# Shaping a minibinder against a cupin domain

The target was a cupin type-2 domain-containing protein: MRRVVTGHDDEGRSIVLSDGNSPHHWTSETIPGFGATVPWMTTAGPIDHSSDVDAASAETTIPSFPATGETIMRIVDFPPDAVYPAEAENVIFDQLDGHAEKDAGQERAQSKHFWFHRTDSIDYAVVLSGEVTLILDGDESTLRAGDVVVQRATSHAWSNRTETTARMLFVLIGTEPQSAEEIARTRTALAADAVASSIA

The starting design was an 88-residue minibinder: SKKEKERKEIEKLLKEAEKLLKELLELKASGDKSKETNKKIQRLMKEFERVMKKIYDMYFETGYYTKEQPKRFFILLMTFIMLFFMPF

Co-folded model of the target and the binder:
């Protein structure tokens, strides 16, 4: 995947710092068509445009989850679900990360899709090619090239029910930890306050 | 027999992969983000993938394996993907 990174010369003029293959790239040797590219990431806090450090060099360890205020730009190739082995359904996400929150979404992972998971982030996602199905607890939505998703820290999976690889862009933005249970309690409280205000 | 020898080699490689993944989990859990630890994580990830590729070549191309060995292989593979390339 071609990546163009801009920057500034010693006189403050805009230039191309690099133009080439995105160096932080991985493809599975055992799941045909599955891979991910990370063109860039940012740390929390002020971004320093004076640094020419490649935030997504081949030597950079990119975290799976953005911490609060971090951003990760990720491009993922999703092969058809049919290429995954049946044993994939036995993976329990919360047992592997040690950091994953144990809630109702984690216990449902095997009943929805083996990638079903939740993170404390807001994700901007775009289907670049092909077709995917977004699987939530209560809904599904089929999306094609040009369609967009705003993932608001919801439990979800991406399913490719077609016979061709789909490609998606993600920009993950880490948010403060907030469990699905706490979200539900806060929603109930906000609804009650809105009713009280409208009656007054 | 050739089948039994191959199944024993796959078992050895599966145990090696399990050890590598355990080391990766421990390094990730440590929270150490130094360049030295990042470099070690990258080396262990490459070694894990090398071992997994060798297991894949041995039994998905030859067919010499026990019923339980593919289950362990794919659990290890999915675990690795979830740790380093999920979530999205």
């Amino acid at each position: 995947m071609r990546r163009v990174v801009t920057g500034h010369d010693d006189e403050g003029r805009s230039i191309v710092l690099s133009d080439g293959n995105s160096p932080h790239h991985w493809t599975s040797e055992t799941i045909p068509g599955f891979g991910a590219t990370v063109p860039w990431m940012t740390t929390a806090g002020p971004i320093d445009h004076s640094s020419d450090v490649d935030a997504a060099s081949a030597e950079t360890t990119i975290p799976s989850f953005p911490a609060t205020g971090e951003t990760i730009m990720r491009i993922v190739d999703f092969p058809p679900d049919a290429v995954y082995p049946a044993e994939a359904e036995n993976v329990i996400f919360d047992q592997l990360d040690g950091h994953a929150e144990k809630d109702a979404g984690q216990e449902r992972a095997q009943s929805k899709h083996f990638w079903f998971h939740r993170t404390d982030s807001i994700d901007y996602a775009v289907v670049l090619s092909g077709e995917v199905t977004l699987i939530l607890d209560g809904d599904e939505s089929t999306l094609r090239a040009g369609d967009v998703v705003v993932q608001r820290a919801t439990s979800h999976a991406w399913s490719n029910r077609t016979e061709t690889t789909a490609r998606m862009l993600f920009v993950l933005i880490g948010t403060e930890p907030q469990s699905a249970e706490e979200i539900a309690r806060t929603r109930t409280a906000l609804a009650a306050d809105a009713v009280a205000s409208s009656i007054a | 027999s050739k089948k039994e020898k191959e199944r024993k080699e796959i078992e050895k490689l599966l145990k090696e992969a399990e050890k590598l993944l355990k080391e990766l989990l421990e390094l990730k859990a440590s929270g150490d983000k130094s360049k030295e630890t990042n470099k070690k994580i990258q080396r262990l990830m490459k070694e894990f993938e090398r071992v997994m590729k060798k297991i894949y070549d041995m039994y998905f191309e030859t067919g010499y394996y026990t019923k339980e060995q593919p289950k362990r292989f794919f659990i290890l593979l999915m675990t690795f993907i979830m740790l380093f390339f999920m979530p999205f």

The site combined target loops with strand residues such as Trp26, Arg74 and Phe170. The binder's second and third helices lay against this surface, and its tail ended in a largely aromatic pocket. All structures and binding effects here came from computation, not experiment.

## The third helix and its neighbours

Valine in place of Phe74 likely favored complex formation. This third-helix position kept its contacts with target Pro85 and Glu87 and added Ala88, suggesting that a compact side chain fitted the surface more closely. The variant became the incumbent, the best design so far and the basis for the next step.

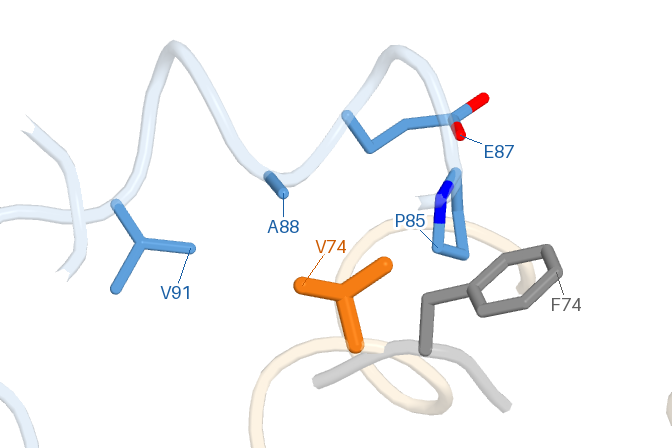
Valine (orange) in place of Phe74 (gray), with target Pro85, Glu87, Ala88 and Val91 in blue. These views use one predicted model apiece and draw its polar contacts as dashes; the text goes by what most predictions agree on, which may be fewer bonds.

Incorporating glutamate in place of Met86 and glutamine in place of Pro87 was predicted to reduce affinity sharply. In the tail, methionine had touched target Trp115 and His117, and proline target Phe65, Thr119 and Leu172. The variant could not be placed reliably. Polar groups may have suited these surroundings poorly, but neither mutation could be blamed alone.

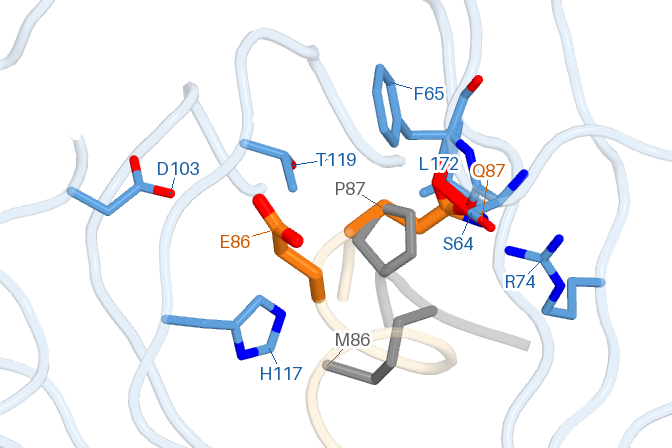
Glutamate and glutamine in place of Met86 and Pro87, near target Phe65, Arg74 and His117.

Our model estimated that tryptophan in place of Ile81 left binding about the same. The larger third-helix side chain still met target Trp26, Phe34 and Trp115, and also reached Ile31 and Tyr84. Broader contact brought no evident advantage, so isoleucine stayed.

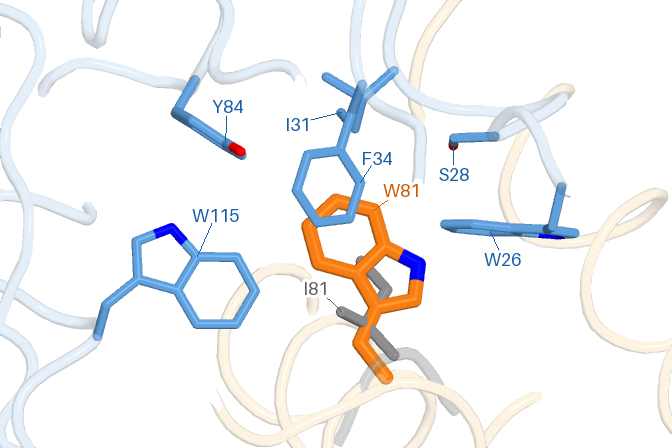
Tryptophan in place of Ile81, among target Trp26, Ile31, Phe34, Tyr84 and Trp115.

## The helical face

Tryptophan in place of Met52 likely disfavored complex formation strongly. The second-helix methionine had only grazed target Thr30, yet the variant had no dependable binding arrangement. That light contact did not explain the loss, although the bulky ring may have crowded the interface or the binder's own helices.

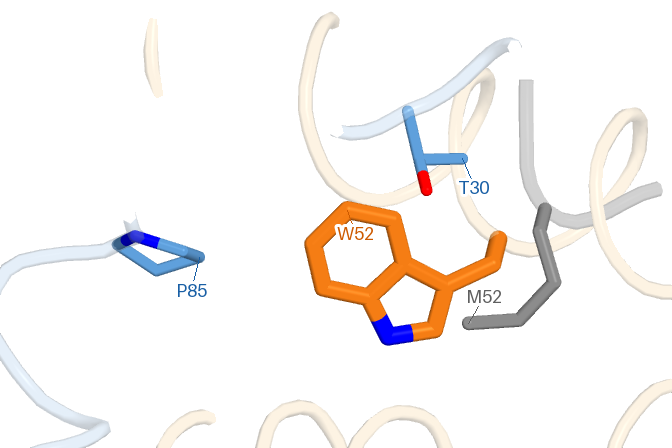
Tryptophan in place of Met52, with target Thr30 and Pro85.

Incorporating tyrosines in place of Glu49 and Leu77 was expected to reduce affinity greatly. The second-helix glutamate had hydrogen-bonded to target Trp26, while the third-helix leucine rested against target Ile31. No convincing complex emerged. A lost hydrogen bond or excess bulk could have been responsible, but this step did not separate the mutations.

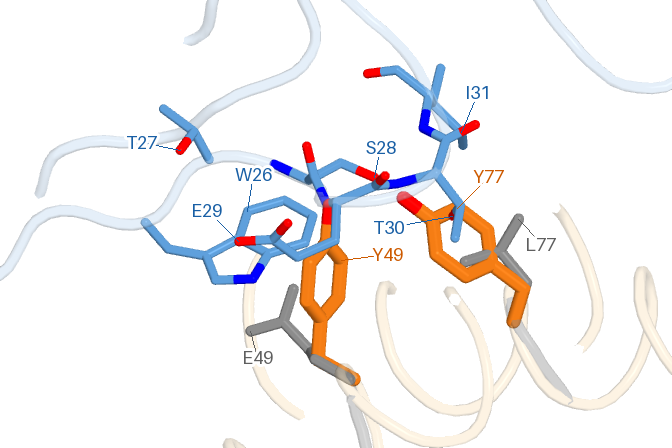
Tyrosines in place of Glu49 and Leu77, overlaid on the incumbent's pose beside target Trp26, Glu29 and Ile31.

By our model's estimate, serine in place of Met78 hardly changed binding. Methionine had reached from the third helix to target Val91, Phe114 and Trp115, whereas serine met Phe93 and Trp115. The binder shifted, gaining second-helix contacts and losing some at Val74 and Met86. These changes may have cancelled out, and the incumbent stood.

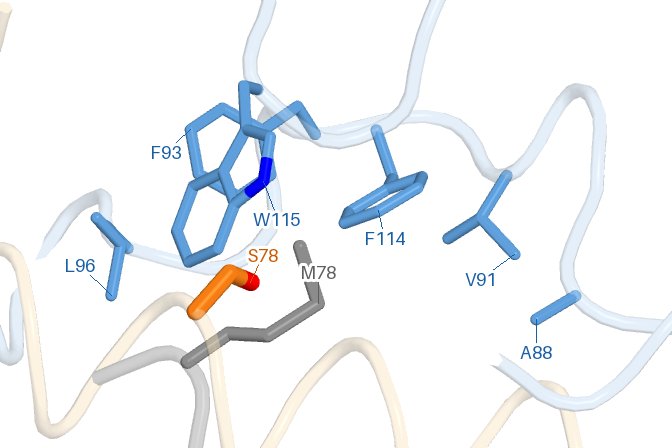
Serine in place of Met78, near target Val91, Phe93, Phe114 and Trp115.

Leucine in place of Phe80 likely disfavored complex formation. The third-helix phenylalanine had leaned on target Trp26, while leucine made no consistent contact with the target. The ring's reach and flat face probably mattered, and phenylalanine was retained.

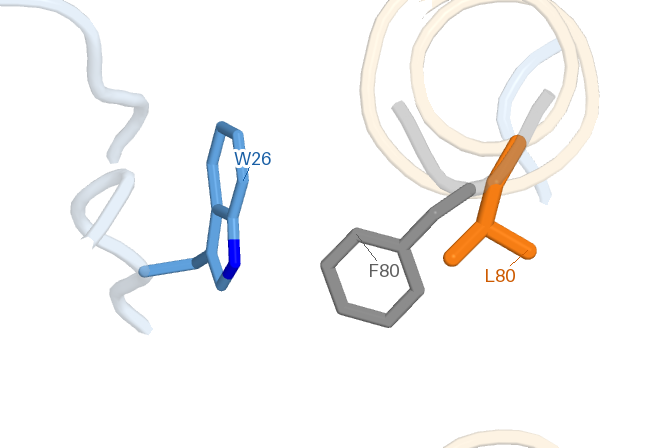
Leucine in place of Phe80, beside target Trp26.

## The tail and the helix leading into it

Incorporating glycine in place of Met86 was predicted to boost affinity. Packing against target Trp115 and His117 gave way to faint contact with Ser64 and Arg74. Elsewhere, binder Glu49 gained a backbone hydrogen bond to target Thr30, and binder Met52 and Tyr56 settled against target Thr30 and Ile31, respectively. A smaller, more flexible tail residue may have let the helices sit better. This variant became the incumbent.

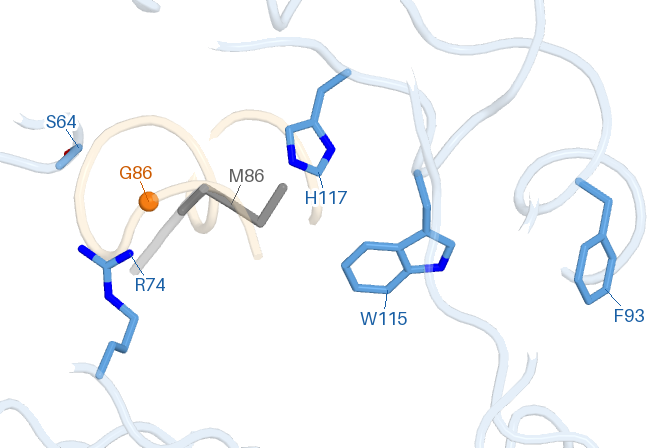
Glycine in place of Met86, with target Ser64, Arg74, Trp115 and His117.

Our model estimated that glycine in place of Phe85 made little difference to binding. The end of the third helix lost its packing against target Trp26 and its backbone hydrogen bond to target Arg74. New contacts from binder Lys28, Lys35 and Asn38 to target Ile62, Glu59 and Ala58 may have compensated. The mutation was not kept.

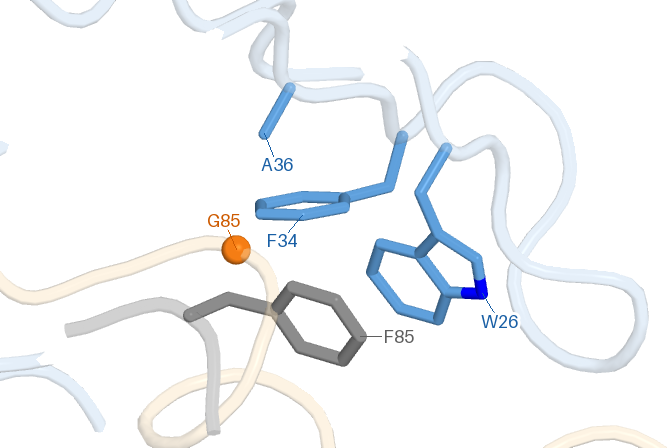
Glycine in place of Phe85, near target Trp26, Phe34 and Ala36.

Tyrosine in place of Gly86 likely made complex formation less favorable. It restored the contacts methionine had made with target Trp115 and His117, but binder Glu49 lost its hydrogen bonds to target Glu29 and Thr30. As with methionine, local packing seemed to carry a cost elsewhere, and glycine remained.

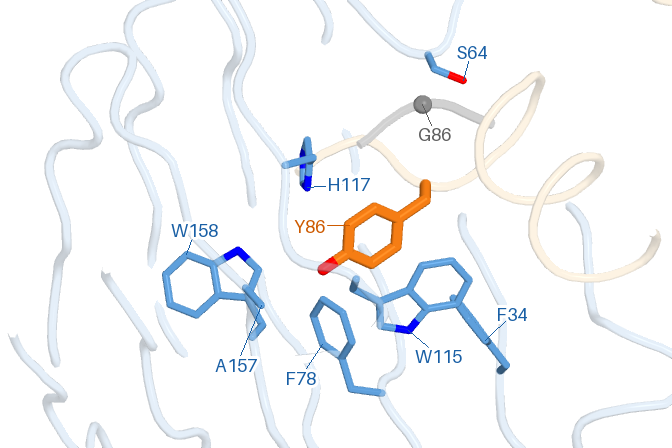
Tyrosine in place of Gly86, among target Phe34, Trp115, His117 and Trp158.

Incorporating alanine in place of Pro87 was not expected to alter affinity appreciably. Alanine preserved the contact with target Phe65 and the backbone hydrogen bond to Arg74. As the binder shifted, this position left target His117 and Thr119 and bonded to the backbone of Ser64. The proline ring appeared dispensable, though the incumbent kept it.

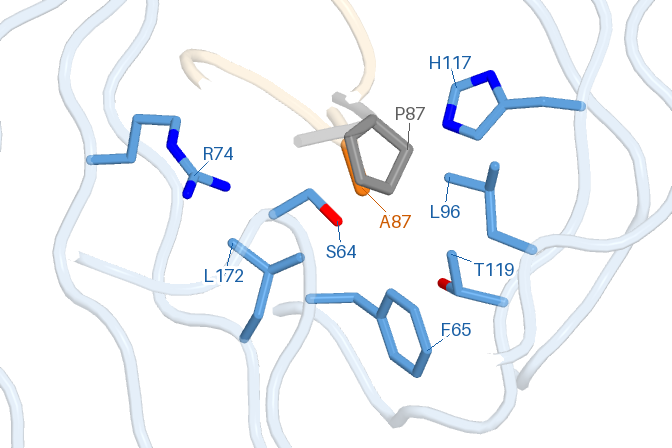
Alanine in place of Pro87, with target Ser64, Phe65, Arg74, His117 and Thr119.

Our model estimated that phenylalanine in place of Ile81 left binding essentially unchanged. Both side chains lay against target Trp26 and Phe34. Together with the earlier tryptophan, this suggested a position tolerant of hydrophobic groups of several sizes. Isoleucine again stayed.

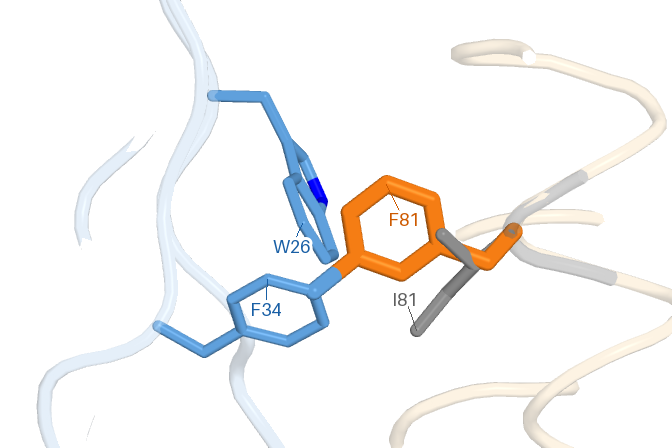
Phenylalanine in place of Ile81, beside target Trp26 and Phe34.

Phenylalanine in place of Val74, together with tyrosine in place of Phe88, likely disfavored complex formation. Binder position 74 traded target Ala88 and Phe114 for Pro85 and Glu87. In a shifted complex, the terminal residue left target Phe34, Phe78 and His117 and hydrogen-bonded to Ser64 and Arg74, perhaps to satisfy its new hydroxyl. Because this step also reversed an earlier gain, tyrosine's own effect was unclear. Neither mutation was kept.

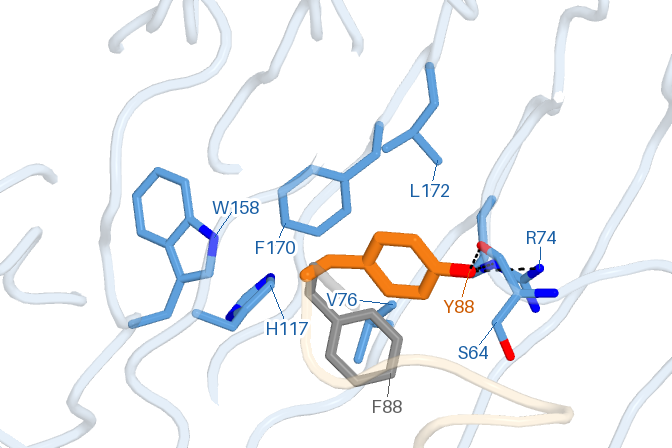
Tyrosine in place of Phe88, among target Ser64, Arg74, Val76, Trp158 and Phe170.

## The interface edges and the loop around target Phe114

Incorporating lysine in place of Asn38 and glycine in place of Pro70 was predicted to raise affinity. On the second helix, asparagine had only brushed target Thr61, whereas the longer lysine hydrogen-bonded to the backbone of target Glu59. On the third, glycine largely gave up proline's contact with target Glu87. Binder Met82 also gained packing against target Leu96 and Trp115. Both mutations entered the incumbent, their separate contributions unknown.

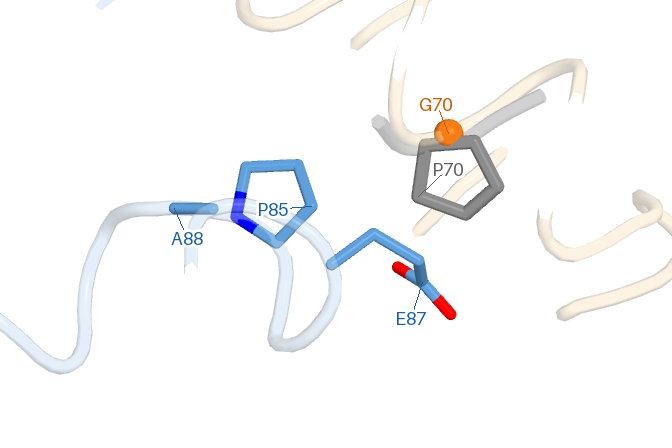
Glycine in place of Pro70, near target Pro85, Glu87 and Ala88.

Our model estimated that lysine in place of Met78 boosted binding. Lysine preserved the packing against target Phe93, Phe114 and Trp115 and added hydrogen bonds to the backbones of Phe114 and Phe116. Its hydrocarbon stem probably stood in for methionine while its amino group reached carbonyl oxygens, a combination the short serine could not offer. The mutation was carried forward.

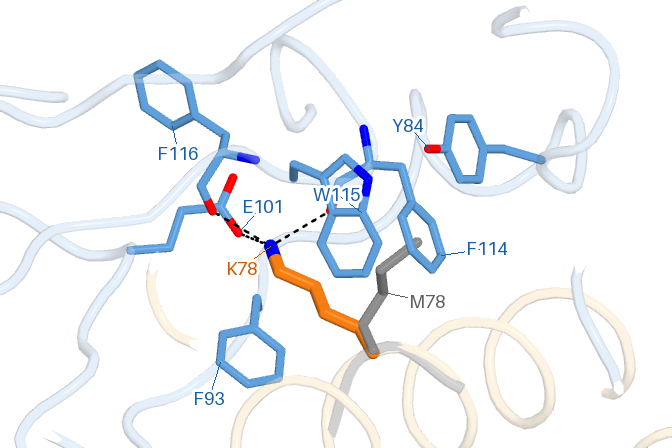
Lysine in place of Met78, with target Phe93, Phe114, Trp115 and Phe116.

## The whole interface

The best design overall was this last incumbent: SKKEKERKEIEKLLKEAEKLLKELLELKASGDKSKETKKKIQRLMKEFERVMKKIYDMYFETGYYTKEQGKRFVILLKTFIMLFFGPF

It carried Lys38, Gly70, Val74, Lys78 and Gly86, and was predicted to bind far better than the start, with a confidently modelled interface.

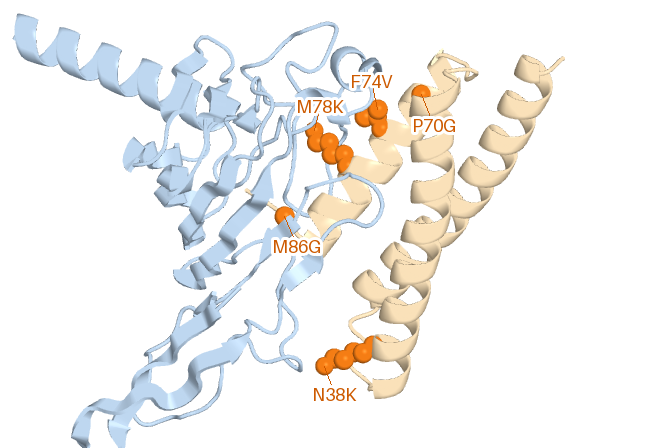
The final complex, with the target pale blue, the binder pale orange and the side chains changed from the start as orange spheres.

The predictions favored a tail with Phe88 seated among target Phe34, Val76, Phe78 and Phe170, and with its backbone bonded to target Arg74, His117, His156 and Trp158. They preferred glycine at binder position 86. Along the binder's third helix, they favored compact valine at 74, a long hydrogen-bond donor at 78 and an aromatic ring at 80. Lysine at 38 and glycine at 70 were supported only as a pair. Position 81 accepted larger hydrophobic residues, while 85 and 87 each tolerated a smaller one.

The predictions argued against bulky aromatics at binder positions 52 and 86. They also discouraged three pairings: tyrosines in place of Glu49 and Leu77, glutamate and glutamine at 86 and 87, and phenylalanine at 74 with tyrosine at 88. Overall, they favored side chains that fitted locally while preserving the hydrogen bonds and packing across the rest of the site.